Target, the GspH domain-containing general secretion pathway protein from *Desulfohalobium retbaense* (possibly one domain of it): MISSQGAELRSAVRSTRSHLMQARLEALKRYSTITFSLSQNGYNATNSDGNVLLFSKKFPRGVSAVVSSENEEFNFTPLGVVKNKNGRAKSFVFDVKNNKNDSVRMRISAAGNIKVMD

Starting binder, a 94-residue minibinder: MYRFIIDITVRDASIPGIDSDEVIVEVDADELPLEIADELIEEYKQKFIKKHNLPTDFKLVEASVEGNTHFKVYRSGGIILVVVLDILEVREVN

The predicted pose of the binder on its target:
């Protein structure tokens, strides 16, 4: 039996993966850098070349991301490479959790591969 | 002895999709030696070149190591290959 809190976590993870994929595709399509910014309470994506907000999302109540600082930023660049704010190719890992301490790990490869590691 | 669980991803920047593989390496060091990482990158680059019948004259044009991510970009004419080696886990064994 799947609890509602577990279902909300899995739904949030699917949405996050879908939005990460959307950000990657936008970078390819527009030949632009898309900055994905992740915080404990949600995430947004901005086309940095034009300072255009693509989307801003909050996690459902009781769902949060585990981030090493107040904000984790990474850039989807043209040709699909993921870079940190210093312009260096870097893979990123973060956890999404609920109030019951169920968690799902997500990884974004510097090559642009987005995986759910559960 | 340390066990490294490694993801190696190779991609042609012009082709959709990504080839990846998980590799386990055990060495008597708590950091992956650079020569081993470079050998794995070269091995998987060559496998990709052979699989896709690509040219054999790729030249390295960019390389970096940031944390657990080893990144190299190669070019042959209009073809760009991106190779990423990620250390996913390091665990002492025995």
């Amino acid at each position: 039996m799947i609890s509602s809190q577990g279902a909300e976590l899995r739904s949030a993870v699917r949405s996050t993966r879908s939005h990460l994929m959307q950000a990657r595709l936008e970078a390819l399509k527009r030949y632009s850098t898309i900055t994905f910014s992740l915080s404990q309470n949600g995430y947004n994506a901005t086309n940095s070349d034009g300072n255009v907000l693509l989307f801003s999302k909050k996690f459902p109540r009781g769902v949060s991301a585990v981030v090493s600082s107040e904000n984790e930023e990474f850039n989807f660049t043209p040709l699909g490479v993921v870079k940190n704010k210093n312009g260096r190719a870097k893979s990123f890992v973060f956890d999404v959790k609920n109030n019951k301490n169920d968690s799902v790990r997500m990884r974004i490869s510097a090559a642009g591969n987005i995986k759910v590691m559960d | 002895m340390y066990r490294f669980i490694i993801d190696i991803t190779v991609r042609d920047a012009s082709i959709p999709g990504i080839d990846s593989d998980e590799v386990i390496v055990e060495v008597d060091a708590d950091e992956l030696p650079l020569e081993i990482a470079d050998e794995l990158i070269e091995e998987y680059k060559q496998k990709f070149i052979k699989k896709h019948n690509l040219p054999t004259d790729f030249k390295l044009v960019e390389a970096s190591v940031e944390g657990n991510t080893h990144f190299k970009v190669y070019r042959s004419g209009g073809i760009i290959l991106v190779v990423v080696l990620d250390i996913l886990e390091v665990r002492e064994v025995n």

GspH proteins belong to the bacterial type II secretion machinery. The site on this target was built mostly from strands and loops. It offered positive charge at K83, R88, K90, R107 and K115, small or oily surface at L79, V81, A89, A110 and A111, and polar groups at N84, S91, S109 and N113. L28, on a helix, lay at its edge.

The starting binder met this surface largely with its own strands. On strand 1, D7 formed salt bridges with the target's R107 and K115, T9 packed on A111, and R11 hydrogen-bonded to the backbone of L79 and A111. On strands 3 and 4, E66 paired with R88, T69 hydrogen-bonded to the backbone of S91, and F71 packed on V81 and A89. On strand 5, V82 and V84 covered V81, A110 and A111, while D86 paired with R107 and L88 packed on it.

Every structure and every binding outcome described here was computed, not measured. In each trial, the residues changed were the binder's.

## Trial 1: R11→I

R11 sat on strand 1, where its side chain hydrogen-bonded to the backbone of the target's L79 and A111. The change put an oily, uncharged side chain there.

The variant was expected to be a weaker binder than the starting design, which remained the best design so far. The model did not settle on a placement for it, so no new contacts could be read. A likely reason is that isoleucine's side chain cannot form the hydrogen bonds that arginine's had made.

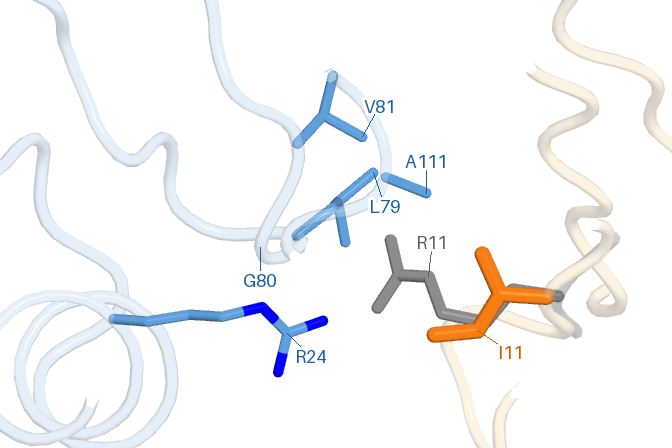
Close-up of R11→I near the target's R24, L79, G80, V81 and A111, with the old side chain in gray, the new one in orange and the target's residues in blue. The close-ups each come from a single predicted structure, whose polar contacts are dashed; the description keeps to bonds found in a majority of the models.

## Trial 2: I18→S, T69→Y and V84→Y

I18, in a loop, packed on the target's N113. T69, on strand 4, packed on K90 and hydrogen-bonded to the backbone of S91. V84, on strand 5, packed on A110 and A111. The changes made the first side chain smaller and polar, and the other two large and aromatic.

By the model, this variant was much less likely to bind, and the best design so far was unchanged. Its pose was too uncertain to show what replaced the old contacts. Two bulky tyrosines may have been too large for surfaces that threonine and valine had fitted, though the three changes cannot be separated.

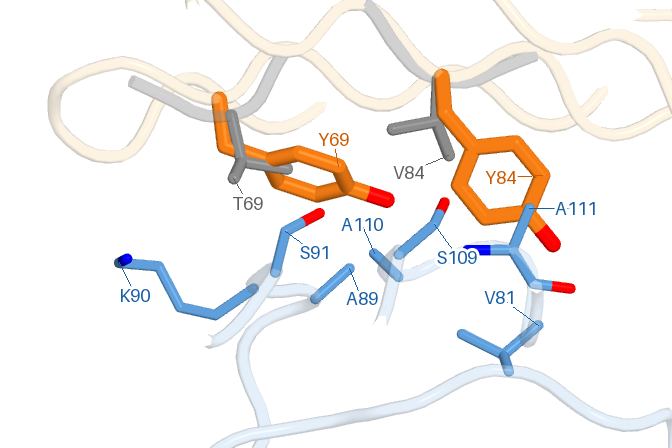
Close-up of T69→Y and V84→Y, the variant laid onto the earlier design's pose, with the target's V81, A89, K90, S91, S109, A110 and A111.

## Trial 3: E66→D and D86→N

E66, on strand 3, formed a salt bridge with the target's R88, hydrogen-bonded to N84 and packed on R88 and K90. D86, on strand 5, formed a salt bridge with R107 and hydrogen-bonded to S91. The first change kept the negative charge on a shorter side chain; the second kept the size but removed the charge.

The pair was predicted to bind far more weakly, so the starting design still led. Again the model gave no dependable pose. Asparagine cannot form a salt bridge with R107, which may account for part of the loss, but the shorter D66 could have contributed as well.

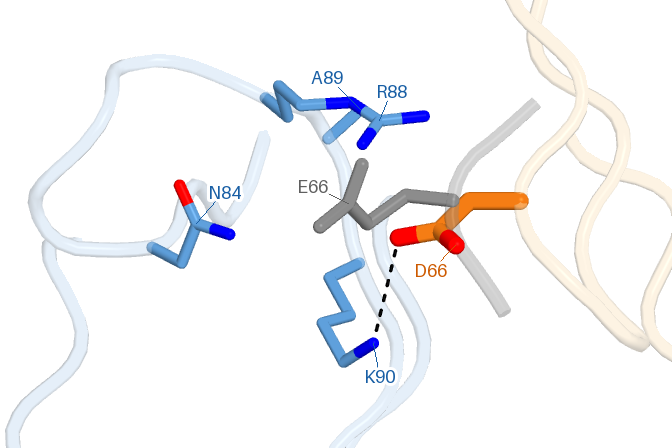
Close-up of E66→D with the target's N84, R88, A89 and K90.

## Trial 4: D19→P

D19 lay in the loop before strand 2 and had no lasting contact with the target. The change replaced a charged, flexible residue with proline, whose ring restricts the backbone.

This single change gave a design much more likely to bind, by the model, and it became the best design so far. P19 did not touch the target either. Elsewhere, E22 gained a salt bridge with the target's K115 and E62 gained one with K83, while D7 lost its own with K115. Perhaps a stiffer loop helped to place the neighboring strand, but the contacts do not prove it.

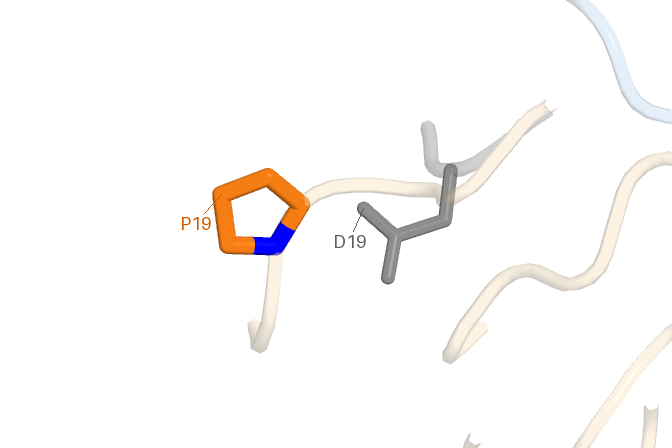
Close-up of D19→P, the old binder laid onto the new pose, with no target residue close enough to be drawn.

## Trial 5: F4→Y, R11→I, V73→M and V84→N

These changes were added to the design carrying P19. F4, on strand 1, and V73, on strand 4, had no steady contact with the target. R11 hydrogen-bonded to the backbone of L79 and A111, and V84 packed on A110 and A111.

The combination was expected to be a stronger binder and became the best design so far. I11 now packed on the target's A111, M73 lightly touched L79, and N84 made slight contact with S91, S109, A110 and A111. V82 lost its packing on V81. Isoleucine had fared poorly alone in trial 1, so its value probably depends on its surroundings. No one of the four changes can be given the credit.

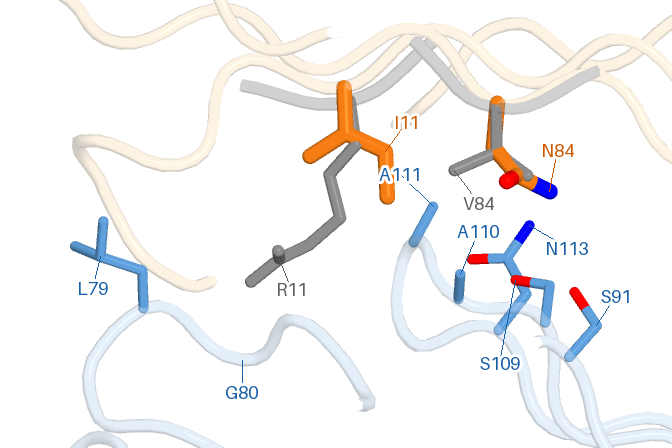
Close-up of V84→N and R11→I with the target's L79, G80, S91, S109, A110, A111 and N113.

## Trial 6: T9→E, A37→V and V90→I

T9, on strand 1, packed on the target's A111. A37, in helix 1, and V90, on strand 5, made no steady contact with the target. The first change added length and a negative charge; the others slightly enlarged oily side chains.

The model expected binding to be about the same, and the best design so far was kept. E9 still packed on A111 and now hydrogen-bonded to the target's S109 and N113. D7 gained a salt bridge with K115 as E22 lost one, and I18 packed on G112 and N113 while V82 let go of A111. These gains and losses may have offset one another.

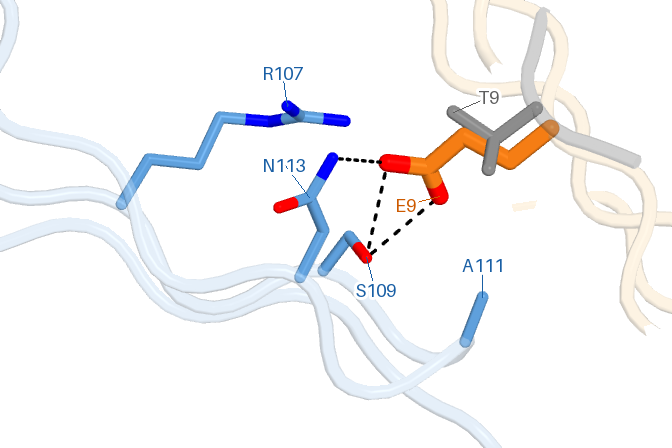
Close-up of T9→E with the target's R107, S109, A111 and N113.

## Trial 7: F71→M

F71, on strand 4, packed on the target's V81, A89 and A110. Methionine is also oily, but it is flexible and has no aromatic ring.

The variant was predicted to be a far weaker binder, and the best design so far stood. M71 packed on A89 alone. V82 moved onto V81, and N84 onto A110 and A111, without making up the predicted loss. Methionine, lacking the broad ring, probably covered this oily patch less well.

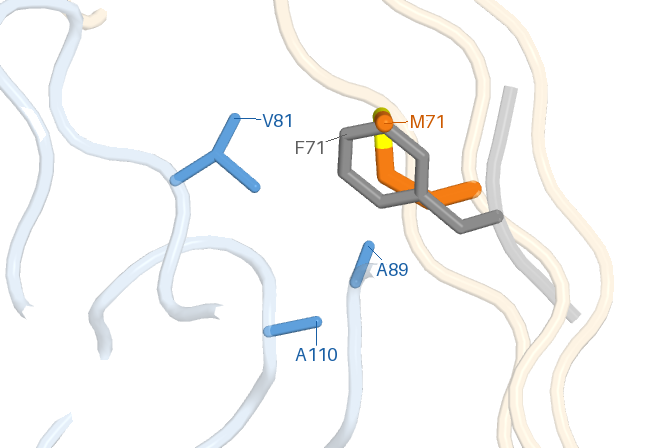
Close-up of F71→M with the target's V81, A89 and A110.

## Trial 8: V65→I

V65, on strand 3, only grazed the target's R88. The change made an oily side chain slightly larger.

By the model, the variant was as likely to bind as before, so it was not carried forward. The backbone of I65 now hydrogen-bonded to R88. The two side chains are so alike in character that a small effect is unsurprising.

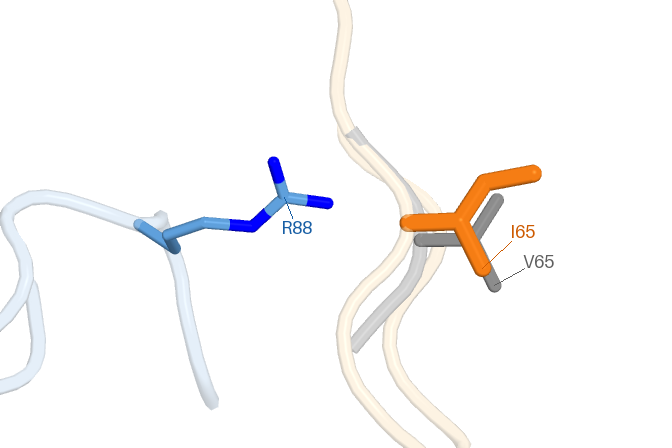
Close-up of V65→I with the target's R88.

## Trial 9: E22→Y and I80→Y

E22, on strand 2, formed salt bridges with the target's R107 and K115. I80, on strand 5, packed on L79. Both became large, aromatic and uncharged.

The pair was expected to be a weaker binder, leaving the best design so far in place. Y80 kept its packing on L79, but Y22 had only faint contact with K115 and M117. N84 gained packing on A110. The likelier cause is the lost negative charge at position 22, though the trial did not test the changes separately.

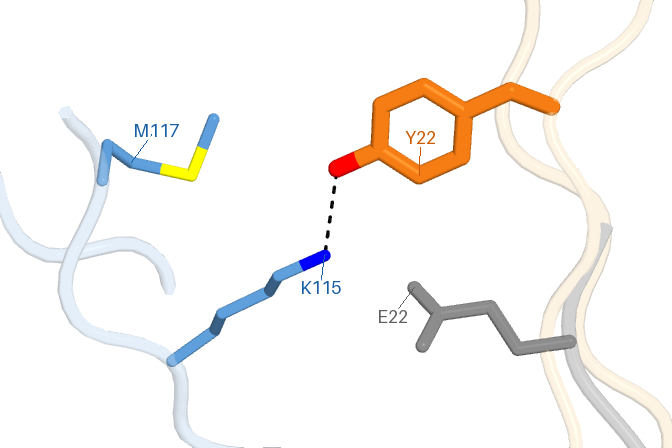
Close-up of E22→Y, the old binder laid onto the new pose, with the target's K115 and M117.

## Trial 10: F71→Y

The residue was again F71, packed on the target's V81, A89 and A110. Tyrosine keeps the aromatic ring and adds a polar hydroxyl group.

This change, too, made the design less likely to bind, by the model, though the drop was smaller than with methionine. The best design so far did not change. Y71 still packed on V81 and A89 but no longer on A110, which N84 now covered. The added polar group probably suited this oily patch poorly.

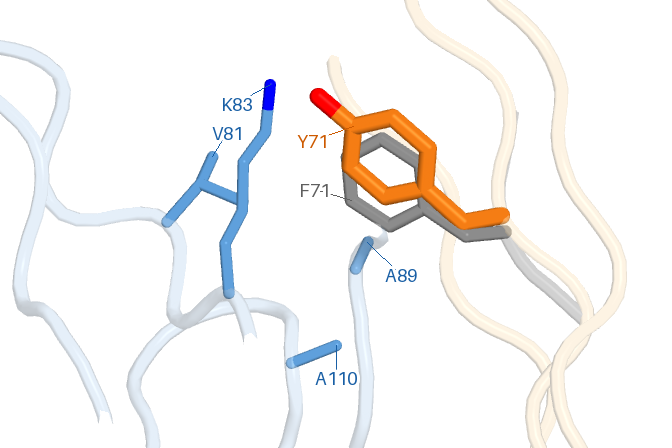
Close-up of F71→Y with the target's V81, K83, A89 and A110.

## Trial 11: D7→P, E62→A, E66→F and L88→K

D7 formed a salt bridge with the target's R107 and packed on it, as did L88 by packing alone. E62, on strand 3, formed a salt bridge with K83. E66 did so with R88 and packed on R88 and K90. Three changes removed negative charges, and the fourth added a positive one.

A much weaker binder was predicted, and the best design so far was retained. No reliable pose emerged. With positive charge so common on this part of the target, the shift in the binder's charge is a plausible cause, but the four changes were not told apart.

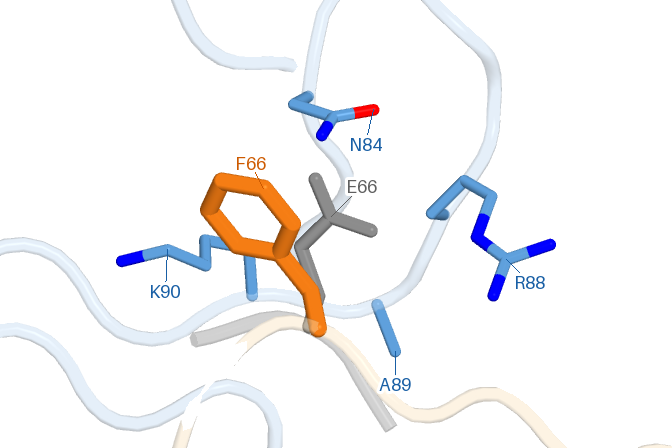
Close-up of E66→F, the variant laid onto the earlier design's pose, with the target's N84, R88, A89 and K90.

## Trial 12: I18→G

I18 had packed on the target's N113 in the starting design, but in the best design so far it made no steady contact. Glycine removed its side chain altogether.

Predicted binding hardly moved, and the earlier design was kept. G18 did not touch the target, while N84 gained packing on A110. Because the isoleucine had held no steady contact, there was probably little for the interface to lose.

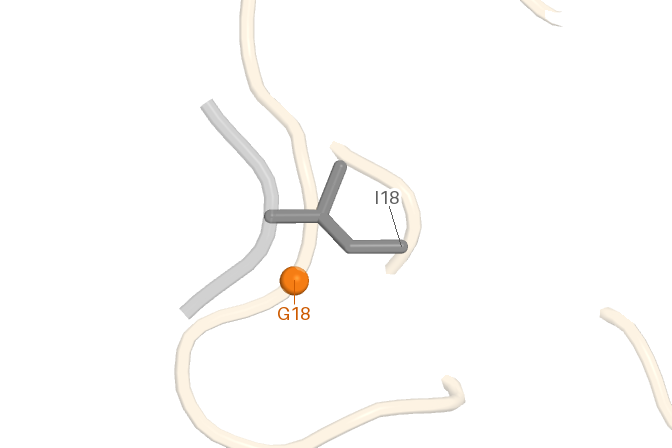
Close-up of I18→G, with no target residue close enough to be drawn.

## Trial 13: I15→R, D30→E and I41→Q

I15 and D30 sat in loops and I41 in helix 1. None had a steady contact with the target. Two oily side chains became polar or charged, and one acid became a slightly longer acid.

The variant was expected to be a stronger binder and became the best design so far. The new residues did not touch the target either, so the contacts do not explain the improvement, and it cannot be assigned to any one change.

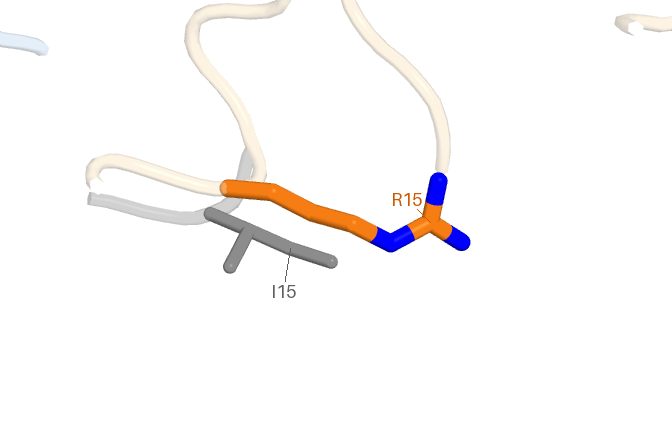
Close-up of I15→R, with no target residue close enough to be drawn.

## Trial 14: E22→A and N84→Y

E22 formed salt bridges with the target's R107 and K115. N84 lightly touched S91, S109, A110 and A111. One change removed a charge, and the other put a bulky ring in place of a small polar side chain.

By the model, the pair was far less likely to bind, and the best design so far held its place. The predicted pose was too unsure to read contacts from. Alanine cannot replace the salt bridges of E22, which is one likely reason, but the tyrosine may share the blame.

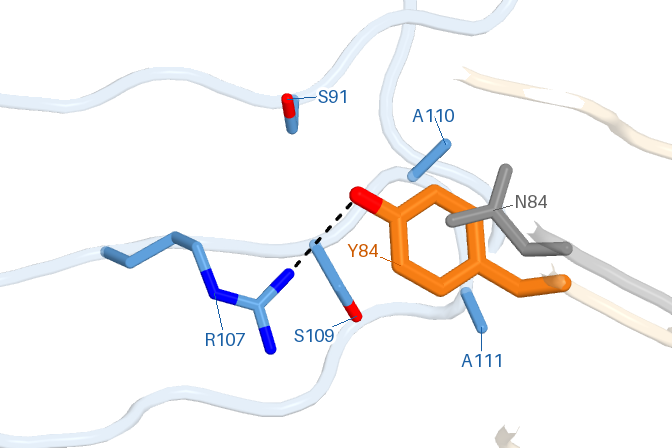
Close-up of N84→Y with the target's S91, R107, S109, A110 and A111.

## Trial 15: T9→A, A13→L, E62→A and D86→T

T9 packed on the target's A111, and A13, in a loop, lightly touched L79. E62 formed a salt bridge with K83. D86 formed one with R107 and hydrogen-bonded to S91.

The set was predicted to bind far more weakly, and the design from trial 13 stayed in front. No trustworthy pose was found. Two negative charges that had faced positive target residues were gone, which probably mattered, though the other two changes cannot be ruled out.

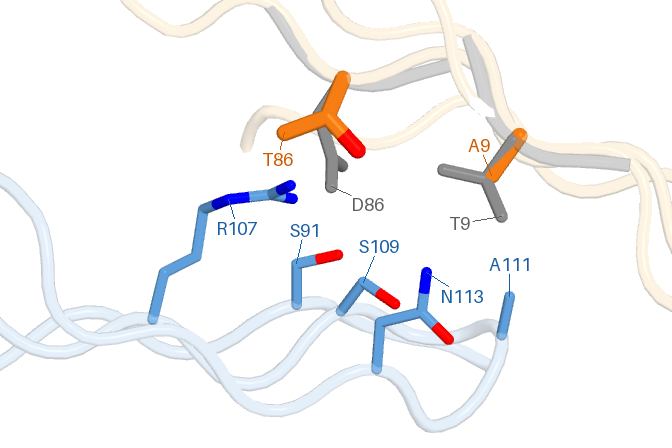
Close-up of D86→T and T9→A, the variant laid onto the earlier design's pose, with the target's S91, R107, S109, A111 and N113.

## Trial 16: I11→V and F71→R

I11 made slight contact with the target's R24 and A111, and F71 packed on V81 and A89. The first change trimmed an oily side chain; the second replaced an aromatic ring with a positive charge.

The variant was expected to be a much weaker binder, so the best design so far remained. The model could not place it with confidence. A charged arginine is a poor match for an oily patch, and that is the likelier cause, but the trial did not isolate it.

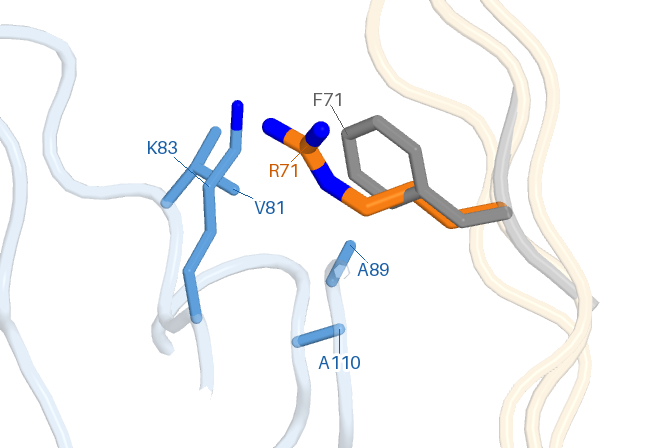
Close-up of F71→R, the variant laid onto the earlier design's pose, with the target's V81, K83, A89 and A110.

## Trial 17: T9→E and V61→T

T9 packed on the target's A111. V61, on strand 3, had no steady contact with the target. The first change had appeared in trial 6 with different partners and on an earlier design.

Here the variant was more likely to bind, by the model, and it became the best design so far. E9 hydrogen-bonded to the target's S109 and N113 and kept its packing on A111, while D7 lost its packing on R107. T61 made no steady contact. The longer, polar side chain at position 9 may have helped by reaching polar groups, but the same contacts brought no gain in trial 6, and the share due to V61→T is unknown.

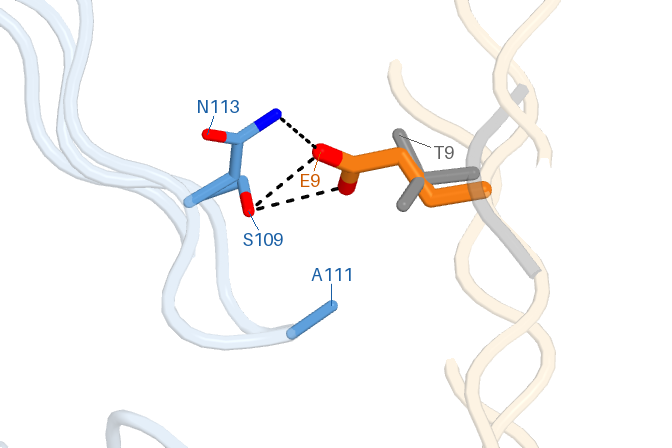
Close-up of T9→E with the target's S109, A111 and N113.

## Trial 18: E9→Q, A13→M, F71→L and I80→K

E9 hydrogen-bonded to the target's S109 and N113 and packed on A111. A13 lightly touched L79, F71 packed on V81, A89 and A110, and I80 packed on L79.

A far weaker binder was predicted, and the best design so far was not replaced. Q9 kept its hydrogen bond to S109 but only packed on N113. M13 packed on G80, and L71 held all three of the phenylalanine's contacts. M73 gained packing on V81, while K80 barely reached L79. A charged lysine suits an oily leucine poorly, which may be part of the reason; the four changes were not separated.

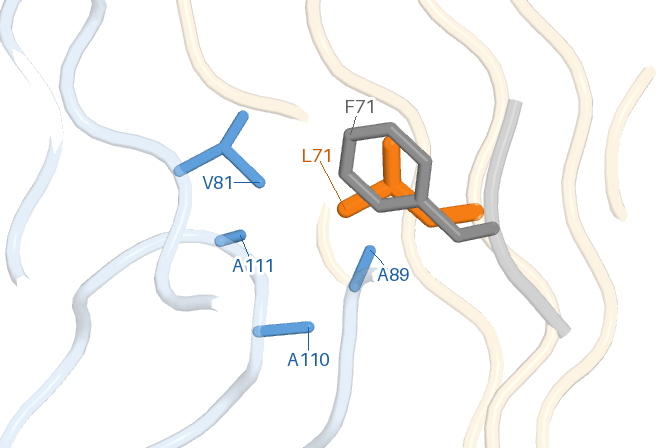
Close-up of F71→L with the target's V81, A89, A110 and A111.

## The best design overall

The design from trial 17 finished as the best. It was expected to be a far stronger binder than the starting design, and its interface was predicted with confidence. It carried F4→Y, T9→E, R11→I, I15→R, D19→P, D30→E, I41→Q, V61→T, V73→M and V84→N.

Final binder: MYRYIIDIEVIDASRPGIPSDEVIVEVDAEELPLEIADELQEEYKQKFIKKHNLPTDFKLTEASVEGNTHFKMYRSGGIILVVNLDILEVREVN

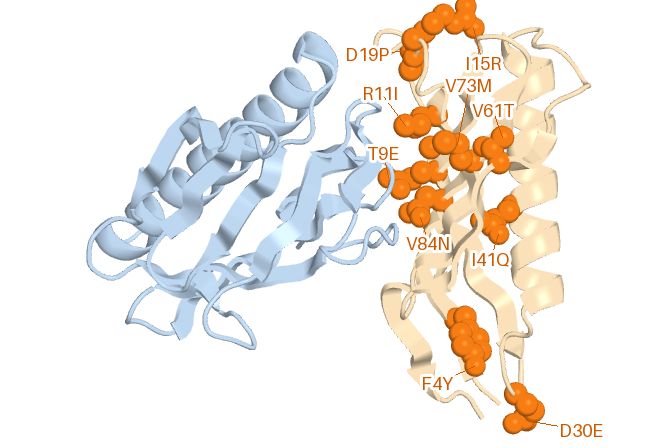
The whole final complex, with the target in pale blue, the binder in pale orange and the side chains that differ from the start as orange spheres.

## What this target wants from a binder

The predictions favor negative charge facing the target's positive residues: D7, E22 and D86 toward R107, E22 also toward K115, E62 toward K83, and E66 beside R88 and K90. Every trial that removed one of these charges was predicted to do worse, though always alongside other changes. Shortening E66 to aspartate also appeared only in a losing pair.

Position 71 gave the clearest lesson at the interface. Phenylalanine suited the oily patch of V81, A89 and A110; methionine and tyrosine, each tried alone, were both expected to be weaker. Arginine and leucine also fared badly, but in company. Nearby, oily side chains at positions 73, 80 and 82 suited L79 and A111, and a lysine at 80 is best avoided.

At position 9, glutamate could reach S109 and N113, with a predicted gain in one setting and none in another. At position 11, isoleucine was favored only as part of a group. At position 84, small asparagine belonged to a successful group, while tyrosine failed twice, each time with other changes. T69, bonded to the backbone of S91, is worth keeping, though its replacement was never tested alone.

Residues away from the interface mattered too. D19→P, made alone, brought a large predicted gain without touching the target. Positions 18 and 65 were more forgiving: I18→G and V65→I each left predicted binding about the same.